# Side-chain changes in a minibinder against a RimJ/RimL family N-acetyltransferase

The target, a RimJ/RimL family N-acetyltransferase from Paracoccaceae: MTPRLTTARLVLRGLEARDAPAIQEGLSDWEVARWLSAPPWPYGREDADWFIHEAEGQHYAIDAGEGLIGVISVKPDLGYWLRRDHHGRGLMSEAAEAAVQAYFETTQEPLVSGHFEGNAASRRVLTKLGFRDTAPEVTFARPLGQDVTVQRMRLTADDWRASRA

The starting minibinder, 89 residues long: NKLLDDAENAIRYLILSDPNAATILKRLIYALEYYRRDLSKEQFHLRKKREDGEITEKEERDLAEAERLYEVVEELIAILEGMLEEVNR

Backbone model:
Amino acid sequence: MTPRLTTARLVLRGLEARDAPAIQEGLSDWEVARWLSAPPWPYGREDADWFIHEAEGQHYAIDAGEGLIGVISVKPDLGYWLRRDHHGRGLMSEAAEAAVQAYFETTQEPLVSGHFEGNAASRRVLTKLGFRDTAPEVTFARPLGQDVTVQRMRLTADDWRASRA
Amino acid sequence: NKLLDDAENAIRYLILSDPNAATILKRLIYALEYYRRDLSKEQFHLRKKREDGEITEKEERDLAEAERLYEVVEELIAILEGMLEEVNR
């Protein structure tokens, strides 16, 4: 099941039914949702309830001490979001570092990820983790209702260890 | 089944002969993945109603249909993913 990880400011834990209102609220913010491909728009409570049910063992709730402020998934494809009022404080990088470390403690398979073209914040998170560019892709972004260019990126276990040495 | 195999091969030929085959396949896979998620959500909520003893006869039929369609969509995604791998070789 999803391990519990602790950082300086965060707990990463399994998703729980009580997280549904916070997930709905976070993904109802267009400035968050417009950078994601998978969530429906508008994002309803049923979507959050279902997501919690399906996310077992693949997703972490990011909790800053008063409940969920975001989600990070590590299922060779690294994906994440954080509530807008928690942006700009290094929290996404802090959460991602813990999640990536835990992933490579249990497997040596490379991680993949990507960011929408123009998402400088996400690019900064991924480059700080040591991800390197691969060929870009076109992906359908459900909230936008259109195709977007995604800069794909890859992180090997060896590169991870080298970047942390 | 020969008829299903012939139909799959005809669809494969049409898609893989297009210069934008990879883009077409990715779009189809994404659309089916959305539908699979919707079917999964429907099953989740209807199964909850059944567990609570509140499911109607119509809803029992809707659940059975969602379960059947989910399996079909899973198979279609696998076929299209295989085609995408062929294009990307």
């Amino acid at each position: 099941m999803t391990p519990r990880l602790t950082t300086a400011r965060l707990v990463l834990r399994g998703l729980e039914a009580r997280d549904a209102p916070a997930i709905q609220e976070g993904l109802s913010d267009w400035e968050v949702a417009r950078w994601l491909s998978a969530p429906p728009w508008p994002y309803g409570r049923e979507d959050a309830d279902w997501f919690i049910h399906e996310a077992e063992g693949q997703h972490y709730a990011i909790d800053a001490g008063e409940g969920l402020i975001g989600v990070i998934s590590v299922k060779p494809d690294l994906g994440y979001w954080l509530r807008r009022d928690h942006h700009g404080r290094g929290l996404m990088s802090e959460a991602a570092e813990a999640a990536v470390q835990a992933y490579f403690e249990t497997t040596q398979e490379p991680l993949v990820s990507g960011h929408f073209e123009g998402n400088a914040a996400s690019r900064r998170v991924l480059t700080k983790l040591g991800f390197r560019d691969t060929a870009p892709e076109v992906t359908f972004a459900r909230p936008l209702g259109q195709d977007v260019t995604v800069q794909r990126m890859r992180l090997t276990a060896d590169d991870w260890r080298a970047s942390r040495a | 089944n020969k008829l299903l195999d012939d139909a799959e091969n005809a669809i494969r030929y049409l898609i893989l002969s297009d210069p934008n085959a990879a883009t077409i396949l990715k779009r189809l896979i994404y659309a089916l993945e959305y539908y699979r998620r919707d079917l999964s959500k429907e099953q989740f909520h209807l199964r909850k109603k059944r567990e609570d003893g509140e499911i109607t006869e119509k809803e029992e039929r809707d659940l059975a249909e969602a379960e059947r369609l989910y399996e079909v969509v899973e198979e279609l995604i696998a076929i299209l993913e295989g085609m995408l791998e062929e294009v990307n070789r």

The site has two parts. A target helix presents Trp50 and His53 among the acidic Glu46, Asp47, Asp49 and Glu54. Beside it, strands and loops contribute Ser37, Thr139, Phe140, Arg142 and Asp147. The binder meets both parts with its second helix, where all changes lie unless noted.

All structures and binding effects here are computed, so however plausible, they remain unmeasured predictions. Each mutant is made from and compared with the template, the best design so far, beginning with the starting sequence.

## R27K, R37V and F44L

What effect do R27K, R37V and F44L have on binding? Predicted binding suffers. In the template, Arg27 forms a salt bridge with target Asp147, while Arg37 and Phe44 both lean on target Trp50. The mutant cannot be placed reliably, and the three changes cannot be judged separately. None is kept.

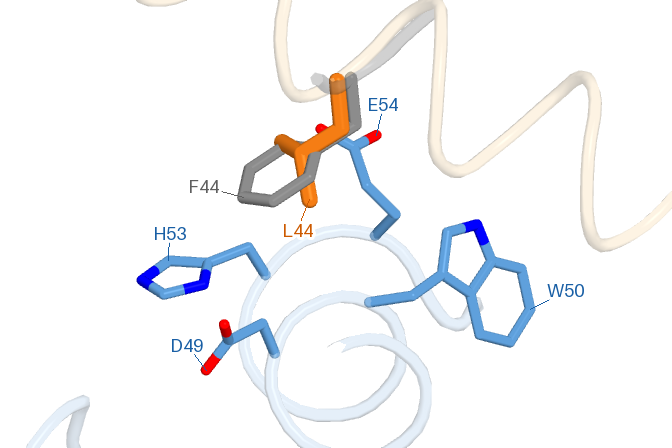
F44L, with the old side chain gray, the new one orange, and target Asp49, Trp50 and His53 blue. The close-ups each come from a single predicted structure, whose polar contacts are dashed; a bond that most other predictions lack is treated as absent in the text.

## K41Q

Would K41Q make the binder hold the target any differently? Yes, it is predicted to bind more weakly. Binder Lys41 pairs with target Asp47 and rests against Trp50, whereas the mutant has no dependable docking. Glutamine is neutral, so the loss of that salt bridge is a likely cause. Lys41 stays.

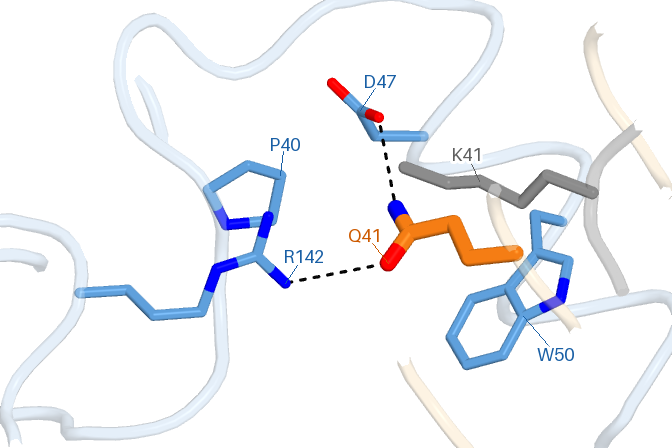
K41Q beside target Asp47 and Trp50.

## S40K

Does S40K compromise recognition of the target? Yes, modelled recognition is compromised. Binder Ser40 sits against target Trp50 and hydrogen-bonds to it. With lysine, the binding mode becomes uncertain. Although the target helix is acidic, a long side chain may fit poorly where a small hydroxyl sat. Ser40 is retained.

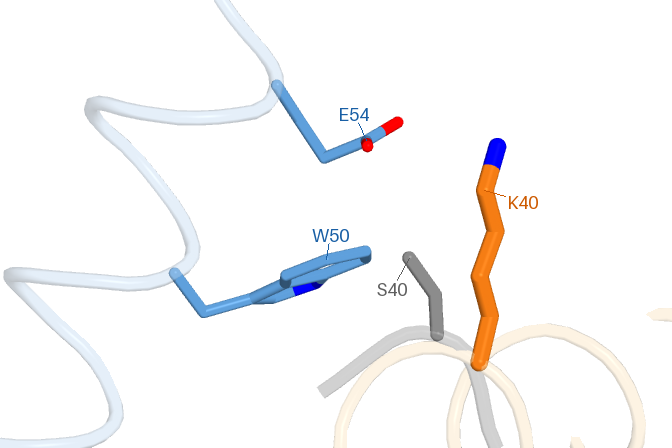
S40K near target Trp50 and Glu54.

## K26R

How does K26R affect binding? Predicted binding is essentially unaltered. Binder Lys26 only grazes target Glu137 and Val138, and arginine just brushes Val138. Exchanging one positive side chain for another at the rim seems to matter little, and the template stands.

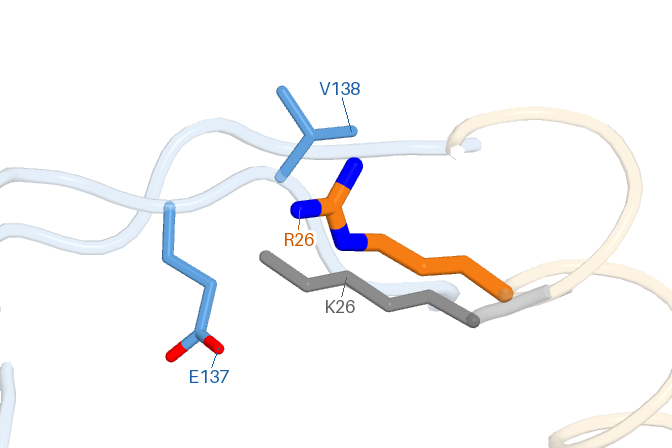
K26R alongside target Glu137 and Val138.

## Y30H, K41D and F44L

Would a mutant with Y30H, K41D and F44L bind differently from the template? Yes, more weakly, by prediction. The template's Tyr30 hydrogen-bonds to target Thr139 and lies against Phe140, while its Lys41 and Phe44 engage the target helix. No trustworthy arrangement emerges for the mutant. Binder Asp41 might repel target Asp47, but its share is not isolated. The set is dropped.

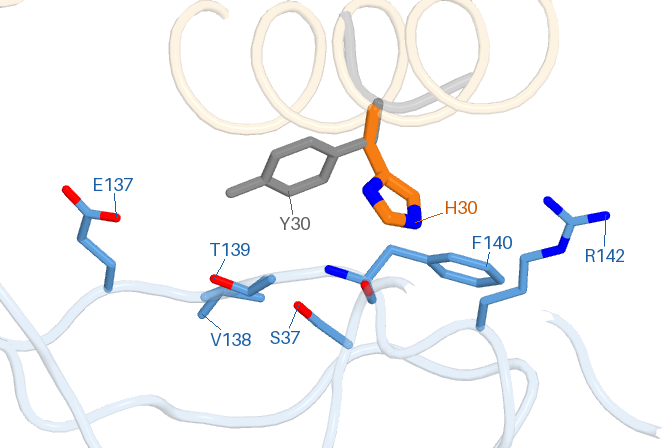
Y30H laid onto the template's pose, near target Thr139 and Phe140.

## S40Y

Does S40Y impair recognition? Yes, computed recognition is poorer. A bulky ring replaces the serine that bonds to target Trp50, and the binder's position is left unresolved. Tyrosine also carries a hydroxyl, so this result and S40K together suggest that size matters here. The template keeps serine.

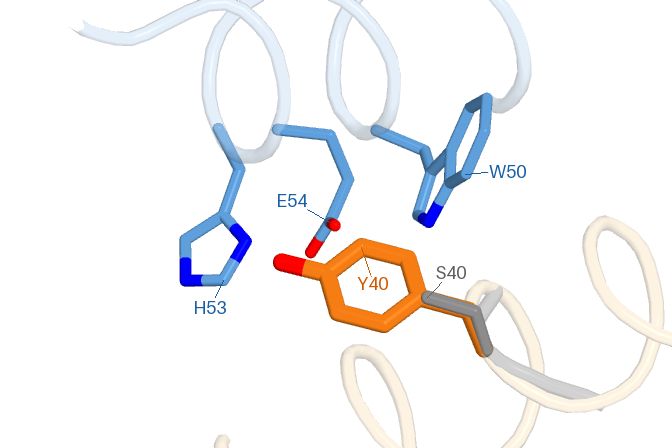
S40Y laid onto the template's pose, with target Trp50, His53 and Glu54.

## Y34W, S40M and K41W

What do Y34W, S40M and K41W do to binding? It is predicted to suffer. Binder Tyr34 hydrogen-bonds to the target backbone at Ser37, Phe140 and Arg142, and tryptophan lacks its hydroxyl. The mutant also gives up its small Ser40 and charged Lys41, and yields no convincing complex. Any of these could contribute, and all are discarded.

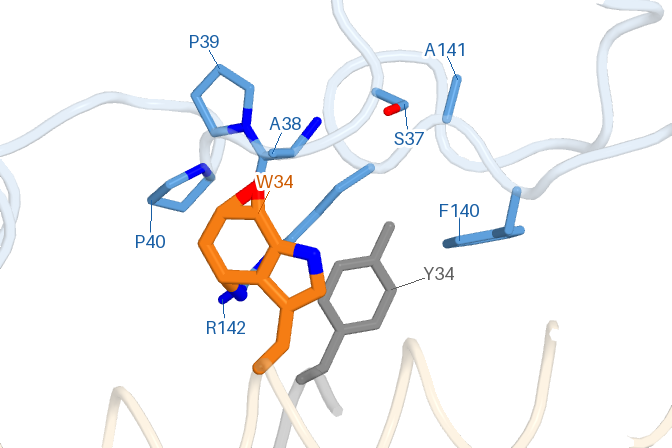
Y34W among target Ser37, Phe140 and Arg142.

## Y30M, K41H and F44W

Would Y30M, K41H and F44W alter the binder's grip? Yes, a weaker grip is expected. Methionine lacks the hydroxyl that binder Tyr30 offers target Thr139, histidine is a poor substitute for the charge facing target Asp47, and tryptophan adds bulk against the target helix. Without a reliable model of the complex, these remain possible reasons only. The template is unchanged.

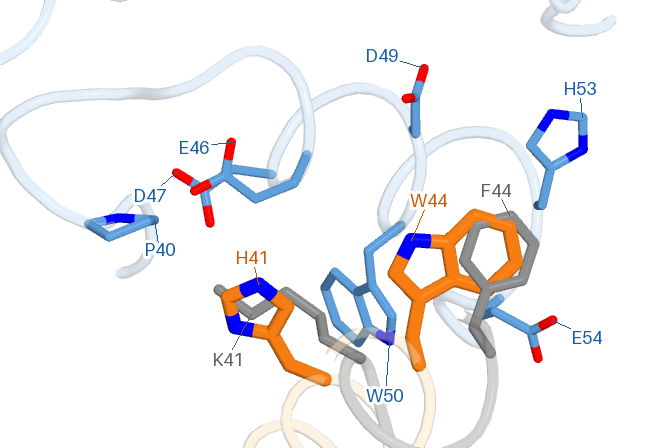
F44W and K41H with target Asp47, Asp49, Trp50 and His53.

## R27Y

Does R27Y compromise recognition? Yes, predicted recognition declines. Tyrosine cannot reproduce the salt bridge from binder Arg27 to target Asp147, and where the mutant sits is unclear. The charge pair probably helps secure this end of the helix, and Arg27 remains.

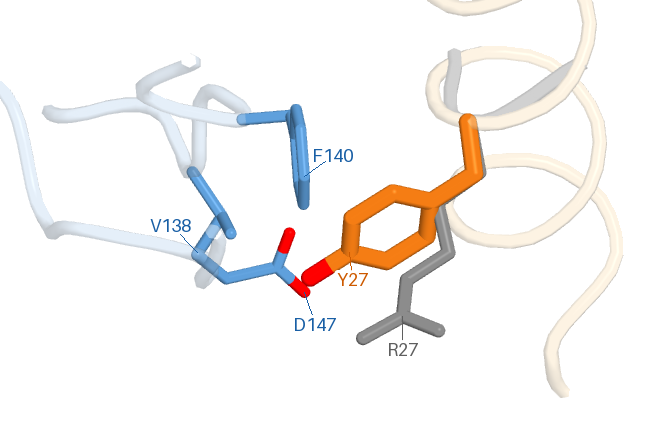
R27Y laid onto the template's pose, near target Phe140 and Asp147.

## R37F, K41D and F44N

How does binding respond to R37F, K41D and F44N? It is computed to worsen. All three original side chains touch target Trp50, and the mutant finds no well-defined placement. An acid facing target Asp47 and the loss of the binder's Phe44 ring are both plausible costs. None of the changes goes forward.

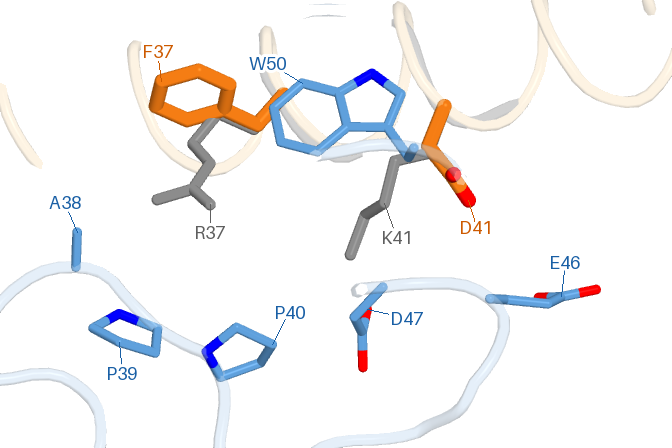
R37F and K41D laid onto the template's pose, with target Pro40, Asp47 and Trp50.

## Y30Q

Would Y30Q leave the binder binding any differently? Yes, it is predicted to bind far more strongly. Like tyrosine, binder Gln30 hydrogen-bonds to target Thr139 and nestles against Thr139 and Phe140, but it adds a hydrogen bond to the Phe140 backbone. A flexible amide can both donate and accept hydrogen bonds, which probably suits this strand. Binder Arg37 now lies near target Arg142, a like charge. This mutant becomes the template.

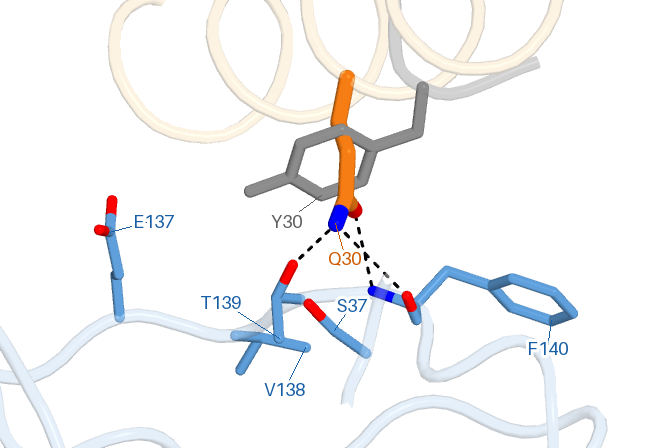
Y30Q against target Thr139 and Phe140.

## R37V, K41Y and F44V

Do R37V, K41Y and F44V harm recognition? Yes, modelled recognition falls sharply. Three binder side chains around target Trp50 change together, and no credible docking remains. Valine removes the charge near target Arg142, but it is short and a weak helix former, while tyrosine cannot form the salt bridge to target Asp47. These costs may add up, and the set is rejected.

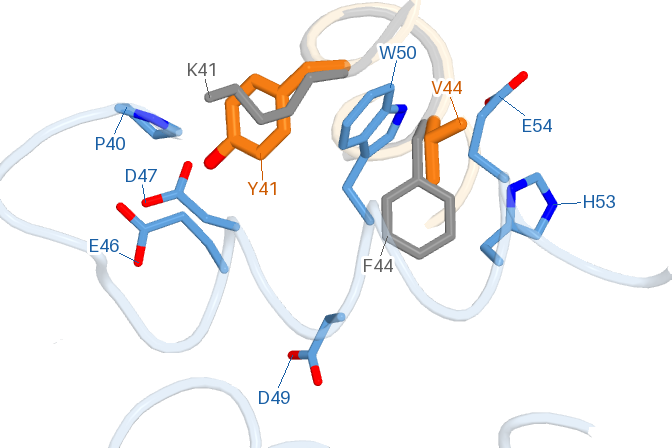
K41Y and F44V laid onto the template's pose, near target Asp47, Trp50 and His53.

## K26T, Q30N and D38E

What is the effect of K26T, Q30N and D38E? Predicted binding suffers badly. Binder Asn30, a carbon shorter than glutamine, scarcely reaches target Thr139 and loses the Phe140 backbone bond. Binder Glu38 fails to keep Asp38's salt bridge with target Arg142, and binder Thr26 makes no lasting contact. The binder's Tyr34 also loses its bonds to target Ser37 and Phe140. Side-chain length appears important here, though no single change can be blamed. The template holds.

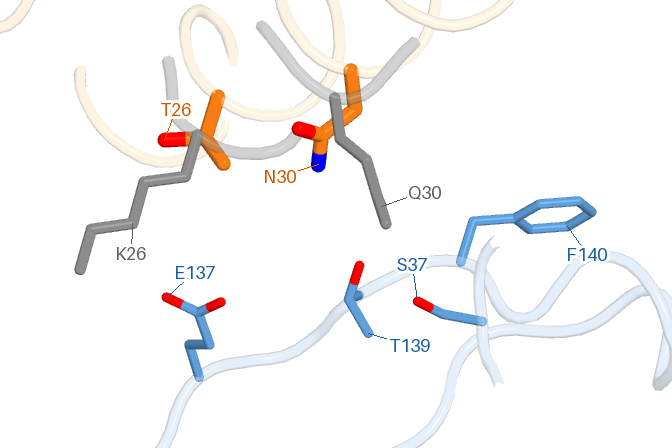
Q30N and K26T with target Glu137, Thr139 and Phe140.

## F44L

Would F44L on its own make any difference? Yes, the mutant is expected to bind far more weakly. Binder Phe44 spans target Asp49, Trp50 and His53, but leucine misses His53. Elsewhere, binder Ser40 and His45 lose hydrogen bonds to target Glu54 and Glu46 respectively, and binder Gln30 loses its packing against target Thr139. A new bond from binder Arg37 to the target's Ala38 backbone does not compensate. The broad ring may help seat the whole helix, and it stays.

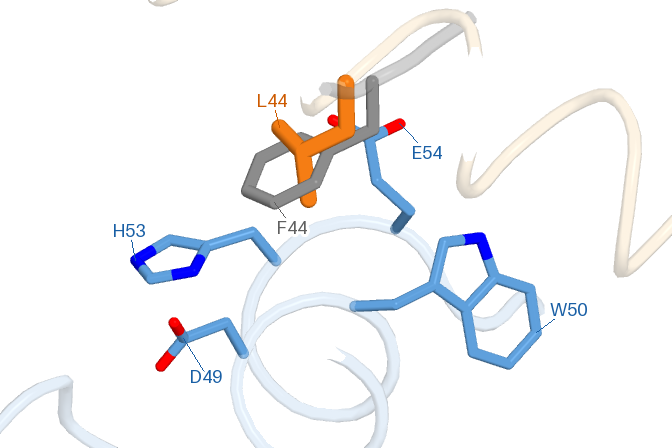
F44L facing target Asp49, Trp50 and His53.

## I15P, R37M and H45I

Do I15P, R37M and H45I compromise recognition? No, predicted recognition improves. Binder Met37 keeps the contact with target Trp50 without a positive charge near target Arg142, which may relieve repulsion. Binder Ile45 still rests on target Glu46, though without histidine's backbone hydrogen bond, and binder Lys41 gains packing against target Asp47. Position 15, in a binder loop, has no steady contact before or after. The credit cannot be divided, and all three changes enter the template.

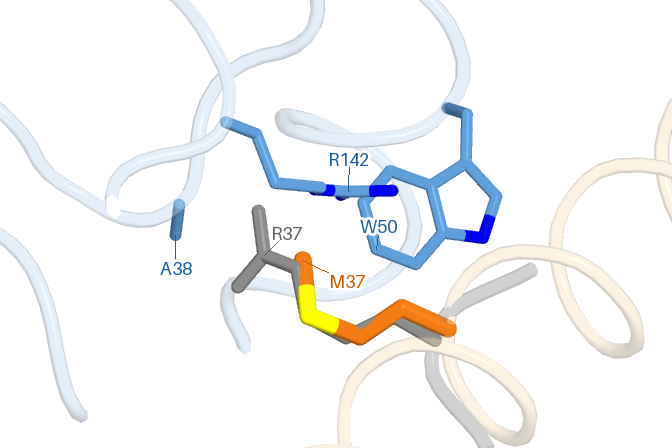
R37M near target Ala38, Trp50 and Arg142.

## R61K

What does R61K do to binding? Computed binding is about the same. Position 61 lies on the binder's third helix, where neither arginine nor lysine steadily touches the target, and the charge is conserved. The template keeps Arg61.

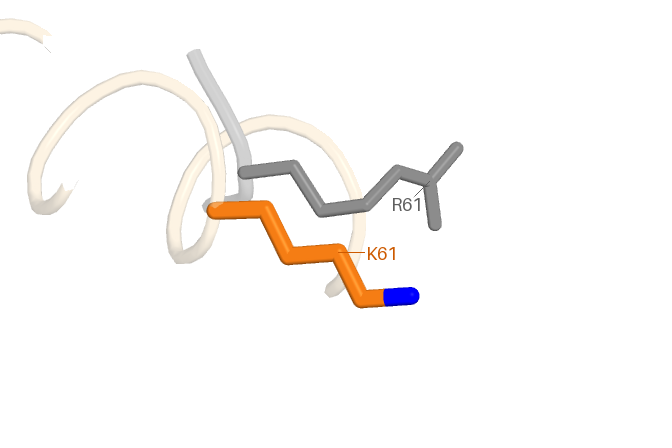
R61K, with no target residue close enough to be drawn.

## K41A

Would K41A change how tightly the target is held? Yes, the predicted hold is much looser. Binder Lys41 supplies a salt bridge to target Asp47 and packing against Asp47 and Trp50. With alanine the binder shifts, and this position merely skims target Asp77 and Val112. Together with K41Q, this suggests that the lysine is an anchor. It is retained.

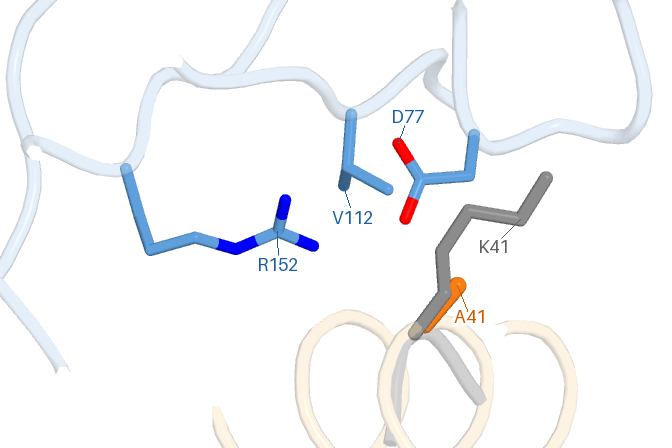
K41A near target Asp77 and Val112, with the old binder laid onto the new pose.

## M37L, D38Y and F44Y

Do M37L, D38Y and F44Y weaken recognition? Yes, modelled recognition is much worse. Binder Leu37 and Tyr44 touch the same target residues as their predecessors, but Tyr38 has no stable contact in place of the salt bridge to target Arg142. That loss is the most visible explanation, although D38Y is not tested alone. The changes are set aside.

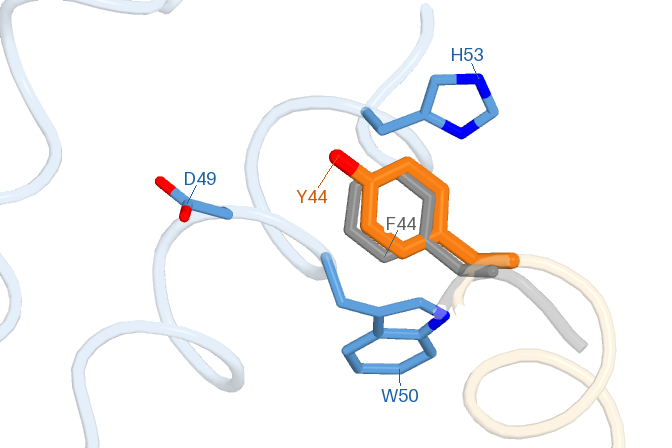
F44Y against target Asp49, Trp50 and His53.

## What this target wants from a binder

The best design carries I15P, Y30Q, R37M and H45I, and is predicted to bind far better than the start.

Its sequence: NKLLDDAENAIRYLPLSDPNAATILKRLIQALEYYRMDLSKEQFILRKKREDGEITEKEERDLAEAERLYEVVEELIAILEGMLEEVNR

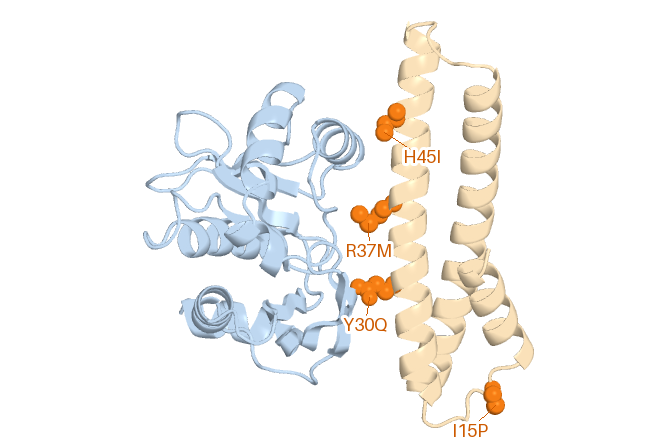
The final complex, with the target pale blue, the binder pale orange, and side chains that differ from the start as orange spheres.

Along the target's strands and loops, the predictions favor well-placed polar groups on the binder: Gln30 bonding to the backbone of target Phe140, Tyr34 bonding to the backbone of target Ser37 and Phe140, and Asp38 pairing with target Arg142. Glutamine has the clearest support, since the other two are varied only in combinations. Arginine is preferred to tyrosine at binder position 27, although its salt bridge is not among the final contacts.

Around target Trp50, they favor a small serine at binder position 40, a lysine at 41 that also reaches target Asp47, and a phenylalanine at 44 that extends to target His53. The binder's nonpolar Met37 and Ile45 are favored as a group with Pro15.

The predictions argue against bulk at binder position 40, loss of the positive charge at 41, a smaller side chain at 44 and, less certainly, shortening Gln30 or replacing Asp38. Conservative swaps at 26 and 61 offer no expected gain.